Student: A leucine on one strand of the target, an OB domain-containing protein from Thermofilum, lies against the starting nanobody's CDR3 loop. Both chains are numbered sequentially.

Target: MEIVLDAYLKVRVSEITLESIVSEGPNYYLVVSWKGLKLKTRKVCTVGFVESVSEGSRFTDVILGHEGALVLVRVWPDRSVHDSVAGISAGDAVKVLGTLRVFREQVYISPLVLRKVRPEYISEFVRRIEGDREAIFASLVERMPAGENTLKAGKSI

Starting binder: QVQLVETGGGLVQAGGSLRLSCAASGRSISTYVMAWFRQAPGTEREFVALINNEGNAVYADSVKGRFVISRDNDKNMAYLQMNSLKSEDTAIYYCGALLRLLGTFTKKADGYDYWGQGTQVTVSS

Backbone model:
Amino acid sequence: MEIVLDAYLKVRVSEITLESIVSEGPNYYLVVSWKGLKLKTRKVCTVGFVESVSEGSRFTDVILGHEGALVLVRVWPDRSVHDSVAGISAGDAVKVLGTLRVFREQVYISPLVLRKVRPEYISEFVRRIEGDREAIFASLVERMPAGENTLKAGKSI
Amino acid sequence: QVQLVETGGGLVQAGGSLRLSCAASGRSISTYVMAWFRQAPGTEREFVALINNEGNAVYADSVKGRFVISRDNDKNMAYLQMNSLKSEDTAIYYCGALLRLLGTFTKKADGYDYWGQGTQVTVSS
Repeated sequence: MEIVLDAYLKVRVSEITLESIVSEGPNYYLVVSWKGLKLKTRKVCTVGFVESVSEGSRFTDVILGHEGALVLVRVWPDRSVHDSVAGISAGDAVKVLGTLRVFREQVYISPLVLRKVRPEYISEFVRRIEGDREAIFASLVERMPAGENTLKAGKSI
Repeated sequence: QVQLVETGGGLVQAGGSLRLSCAASGRSISTYVMAWFRQAPGTEREFVALINNEGNAVYADSVKGRFVISRDNDKNMAYLQMNSLKSEDTAIYYCGALLRLLGTFTKKADGYDYWGQGTQVTVSS
């Protein structure tokens, strides 16, 4: 069963893989397999350590790493009105909330939030991934339209 | 299929410099993450540096500030400039290539698709 989320899904950096990215029209989605389900989202939340910060003429690239996996976070100028990137250096622990994008076959996170955290937050975040997915699933089951097939069957029956 | 050949290894005194080259053939490296790893006797292959197709570089802490990774896609080459060499830099250096532009890339050796045969670097004190 595939569940499409309109919420930020907590993920490990290692879960953002080529095999987990699907395109639908102009959009790219991460699809995470969890307990026989497929959780599909454009919105990701992840954590890691800053490996490098590279300022370019049009944007700033931050490479975020955790458990040997790396992801590109690209900060465009219109988002640089938040001072968050200026305070971030290699070695910092950070949290990122953002959307997946692709440019020239490179996946990156376009951040809404990029913020320094305590290093201990990394392990705390990882421990909460499972419970967060359980809570998301429970909430979706509660809001699923009851009797969709029954409504049609009620008219026929 | 990518074939990788490392050159530029040798014997050098501590404090000296070497430049390693990785010549690729079979396909353009323009779509690959290029990396250098090293292996000393009795150890596992250790991450040294990587560079993605956008030119973003990542270094191991032990080499940061001393080594510079670069690439020349037109010549199908990757390079490792090694400065201020120390005896602990002695190892066989391997060039690796990874075709994973649409996802995460990695500092872990088992994530790389192609390897060269390696070139020996020996730093004498």

What holds them together?

Tutor: Binder T104, F105 and K107 surround that leucine, target L70, while binder R100 and K107 form salt bridges with target E19 and E51. All structures and binding changes here are computed, with no measurement to confirm them.

Student: Is binding worse or better with N52L, L101R and K108N?

Tutor: Predicted to be better, so this becomes the current lead. In CDR2, L52 gains a hydrophobic contact with target I63. In CDR3, R101 leaves target E105 and Q106 for L18, while N108 stays peripheral. The replacements share the credit.

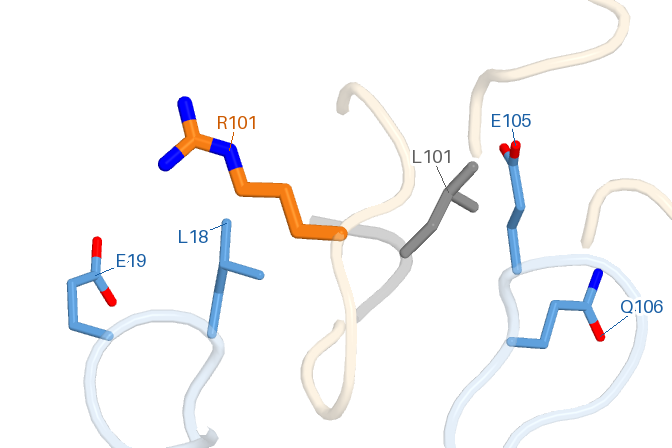
L101R near target L18, E19, E105 and Q106, with old side chains gray, new ones orange and target residues blue. In every panel, a dashed line is a polar contact in that particular model; the discussion ignores those that don't recur across predictions.

Student: Weaker or stronger with L102M and F105G?

Tutor: Much stronger in prediction, and both carry forward. M102 trades contacts including target L18 and V107 for E19. G105 gives up the ring's hydrophobic contacts but keeps its backbone hydrogen bond to target L70. The pose shifts, bringing binder L50 onto L70 and adding backbone bonding between binder R101 and target L18. Removing the ring may permit this fit, though neither replacement is isolated.

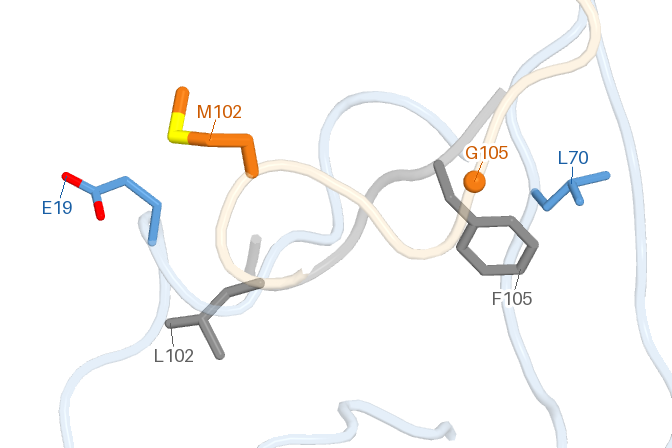
L102M and F105G near target E19 and L70, with the old binder laid onto the new pose.

Student: Would T104W with G105F bind weaker than the current lead, or stronger?

Tutor: Far weaker, by prediction. W104 leaves target L70, V71 and Q106 for T17. F105 touches more hydrophobic residues but loses the backbone bond to L70, and the pose moves. Added bulk seems to displace the loop.

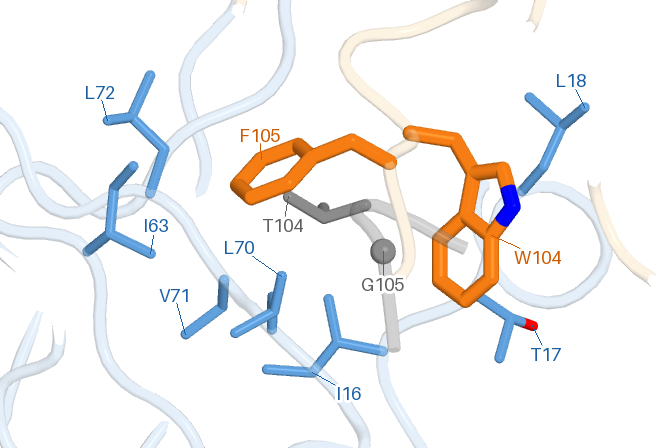
T104W and G105F near target T17, I63, L70 and V71.

Student: Is binding worse or better with R100G and G105I?

Tutor: Predicted to be much worse. G100 loses arginine's hydrogen bond to the target R104 backbone. I105 adds side-chain contact with target L70, but binder T104 loses its own, and R101's salt bridge to target E19 breaks.

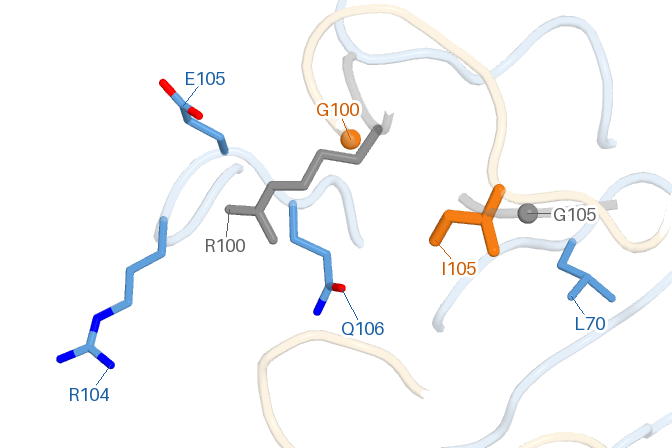
R100G and G105I near target L70, R104 and E105.

Student: Weaker or stronger with R100H, T104V and G105D?

Tutor: Much weaker, as computed, with no reliable placement. The replacements remove side chains that bond to target R104 and Q106 and put a charge near hydrophobic L70, any of which might hurt.

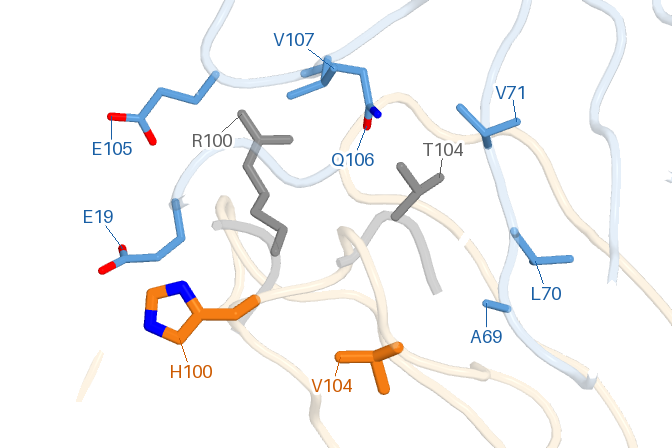
T104V and R100H, laid onto the earlier pose, near target L70, E105 and Q106.

Student: Would A57G, T106P and K107L bind weaker or stronger?

Tutor: Far weaker is the prediction, and the pose is uncertain. Proline lacks the hydroxyl suited to bonding with target G68, and leucine cannot replace lysine's salt bridge to target E51.

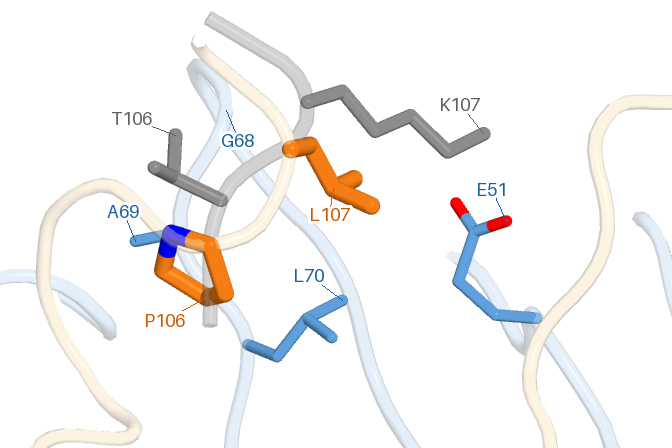
T106P and K107L near target E51 and G68.

Student: Is binding worse or better with T104I and G105Y?

Tutor: Much worse in the model, which finds no dependable pose. Isoleucine lacks threonine's hydroxyl for target Q106, and tyrosine may crowd the backbone's approach to L70.

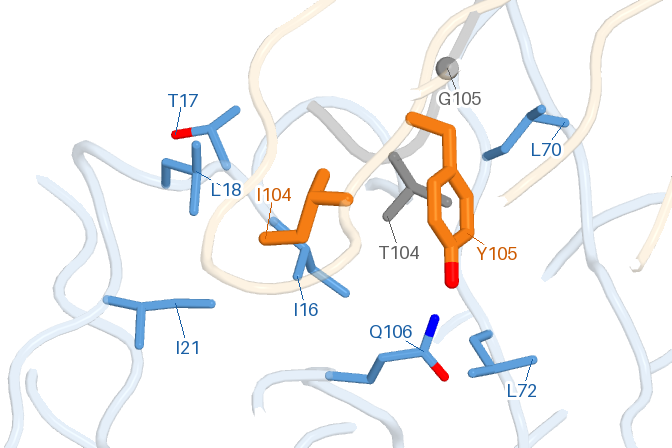
T104I and G105Y near target L70, L72 and Q106.

Student: Weaker or stronger with A57L, V58F and T106S?

Tutor: Predicted to be far weaker. L57 makes no lasting contact, F58 keeps target E51 but loses I63, and S106 still bonds to target G68. Binder R100, R101 and T104 each lose a hydrogen bond, suggesting the disturbance spreads into CDR3.

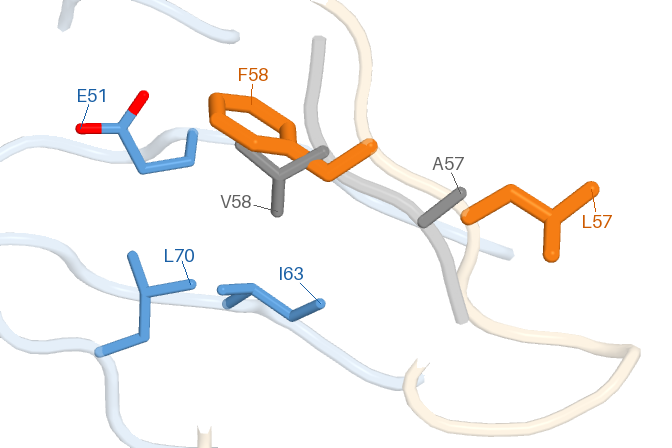
V58F and A57L near target E51, I63 and L70.

Student: Would L50S, L52M and R101K bind weaker or stronger?

Tutor: Weaker, the model suggests. M52 gains contacts, but small, polar S50 only grazes target L70. K101 keeps the backbone bond to target E19 while losing the salt bridge and the bond to L18, so charge alone seems insufficient.

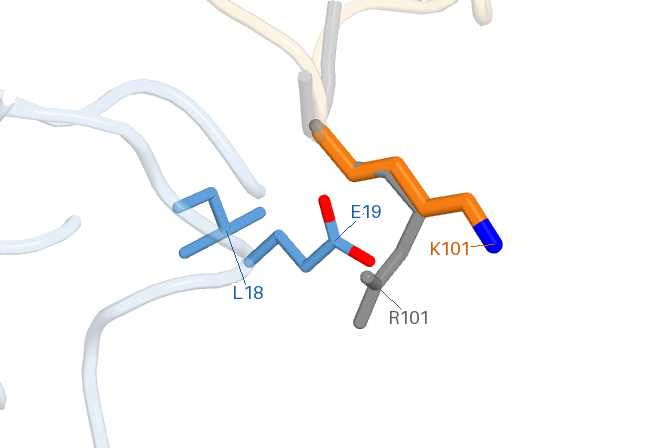
R101K near target L18 and E19.

Student: Is binding worse or better with A57P and T106G?

Tutor: Much worse, by prediction. P57 remains marginal, while G106, with no side chain, loses the hydrogen bond to target G68. Binder M102 also leaves target E19, perhaps because the loop loosens.

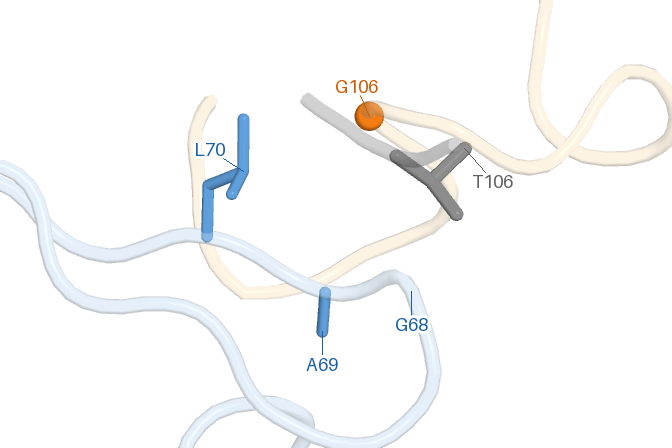
T106G near target G68, A69 and L70.

Student: Weaker or stronger with T104S and G105S?

Tutor: Far weaker as modelled, without a trustworthy pose. S104 loses a methyl group near target L70 and V71, and S105 adds a side chain where there was none. The contacts cannot explain why such small changes cost so much.

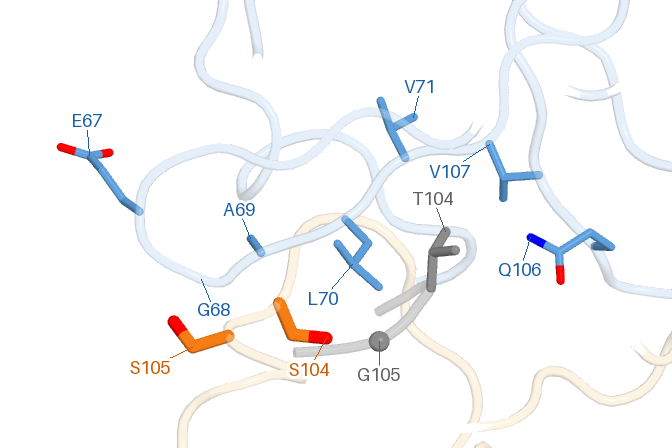
T104S and G105S, laid onto the earlier pose, near target L70, V71 and Q106.

Student: Would N56L, R101E and G105I bind weaker or stronger?

Tutor: The expectation is much weaker, with placement unresolved. L56 cannot reproduce asparagine's hydrogen bond to target D61, E101 could repel target E19, and I105 may crowd L70.

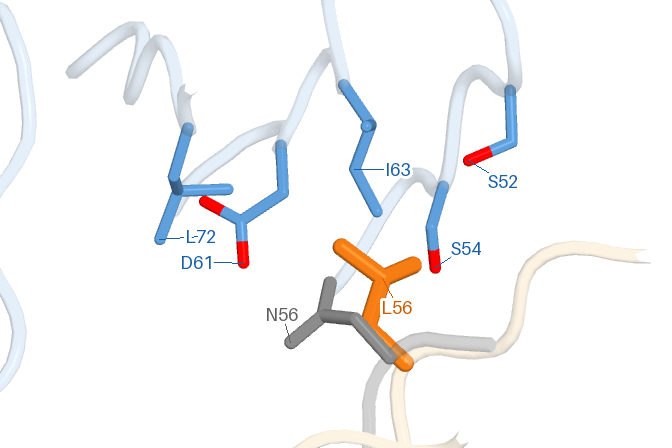
N56L near target D61 and I63.

Student: Is binding worse or better with G103R and K107R?

Tutor: Predicted to be far worse. R103 only brushes target T17, as glycine did, and R107 keeps lysine's bonds to target E51 and G68. The cost may be indirect: binder R101 loses its salt bridge, and binder E54 approaches the like-charged target D61.

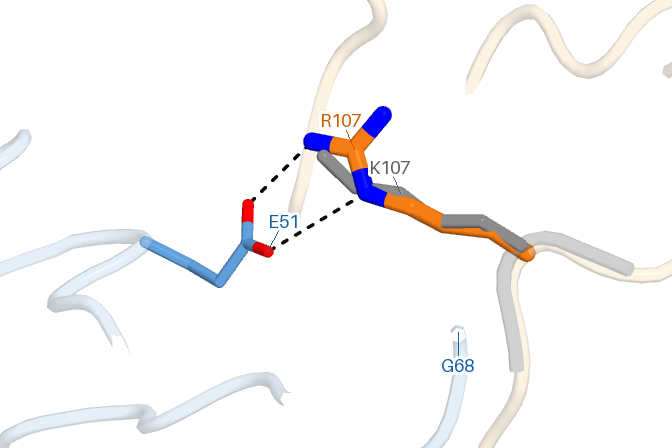
K107R near target E51 and G68.

Student: Weaker or stronger with R100N, T104V and N108K?

Tutor: Much weaker in prediction. N100 bonds to target E105 and Q106 instead of R104, V104 gains target L72 but loses Q106, and K108 retains the bond to target E67. Binder R101 loses both backbone bonds, which may outweigh the gains.

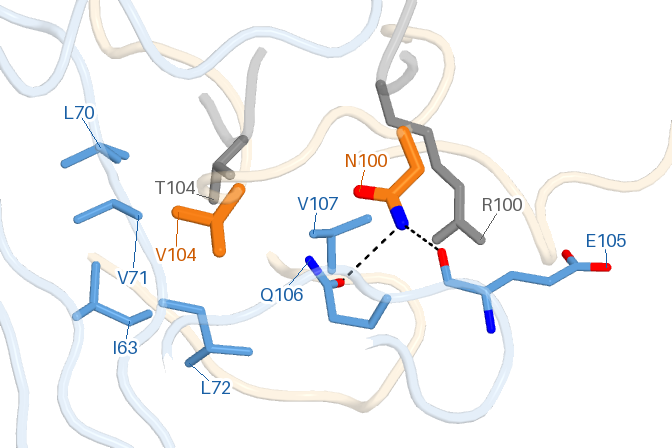
T104V and R100N near target L70, L72, E105 and Q106.

Student: Would N56S with G105M bind weaker or stronger?

Tutor: Far weaker, as computed. S56 keeps target D61 but loses I63. M105 adds contact with target L70, V71 and L72, yet binder R101 and M102 lose contacts at target L18 and E19. Filling this space may pull the loop away there.

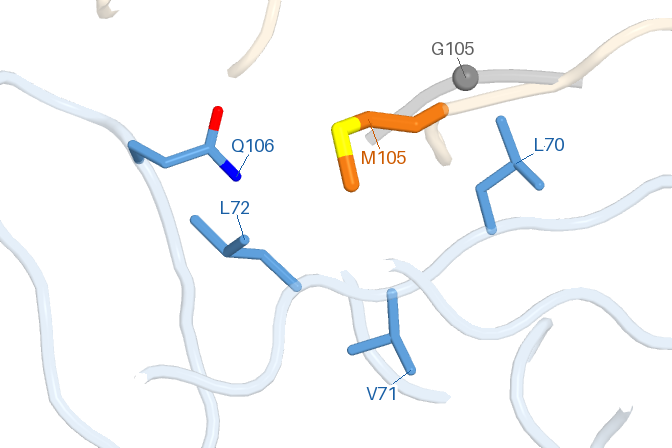
G105M near target L70, V71 and L72.

Student: Is binding worse or better with R101L and G105F?

Tutor: Predicted to be much worse. Both restore starting residues. L101 abandons target L18 and E19 for E105, F105 regains its hydrophobic contacts, and the pose shifts, taking binder L50 off target L70. M102 evidently cannot hold the lead's arrangement without them.

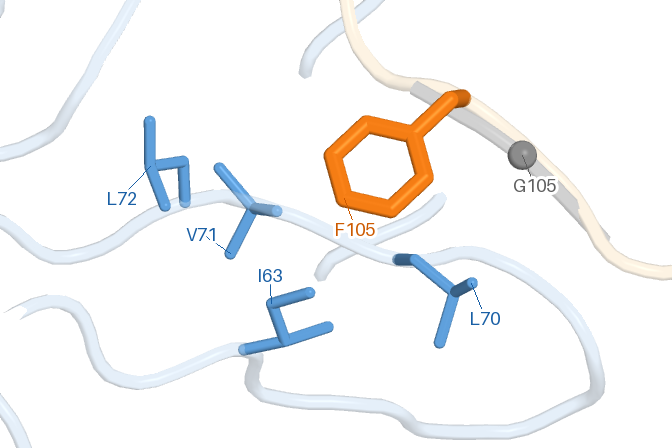
G105F near target I63, L70 and V71.

Student: Weaker or stronger with L50Y, E54D and G103N?

Tutor: Far weaker in the model, with no convincing pose. Tyrosine may be too large for leucine's place against target L70. Binder E54 and G103 had little contact, so their part is unclear.

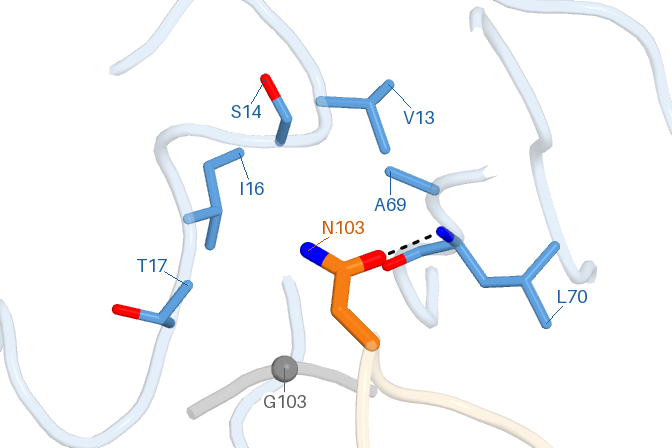
G103N near target T17, A69 and L70.

Student: Which design comes out best overall?

Tutor: The lead from the second step, carrying N52L, L101R, L102M, F105G and K108N. It has a confidently modelled interface and is predicted to bind far better than the start.

Final binder: QVQLVETGGGLVQAGGSLRLSCAASGRSISTYVMAWFRQAPGTEREFVALILNEGNAVYADSVKGRFVISRDNDKNMAYLQMNSLKSEDTAIYYCGALLRRMGTGTKNADGYDYWGQGTQVTVSS

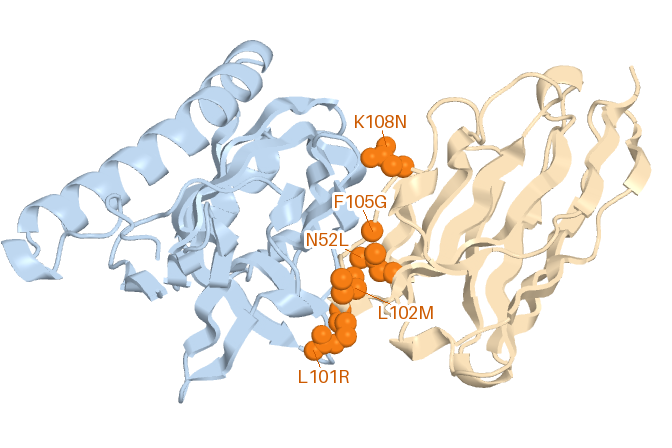
The whole final complex, with the target pale blue, the binder pale orange and side chains that differ from the start as orange spheres.

Student: What does this target want from a binder?

Tutor: The predictions favor a CDR3 that hydrogen-bonds to the target's backbone: R100 to R104, R101 to L18 and E19, G105 to L70, T106 and K107 to G68, and N108 to E67. They favor arginine at 101 and lysine at 107 to pair with target E19 and E51, methionine at 102 against E19, and threonine at 104, combining hydrophobic contact with a bond to Q106. In CDR2, moderately sized L50 and V58 cover target L70 and I63, while polar N56 bonds to D61.

They disfavor side chains at binder 103 and 105, bulk at 104, and losing the positive charges or the hydroxyl at 106. Replacements always come in groups, so these preferences are inferred, but extra hydrophobic contact repeatedly fails to compensate for a disturbed loop.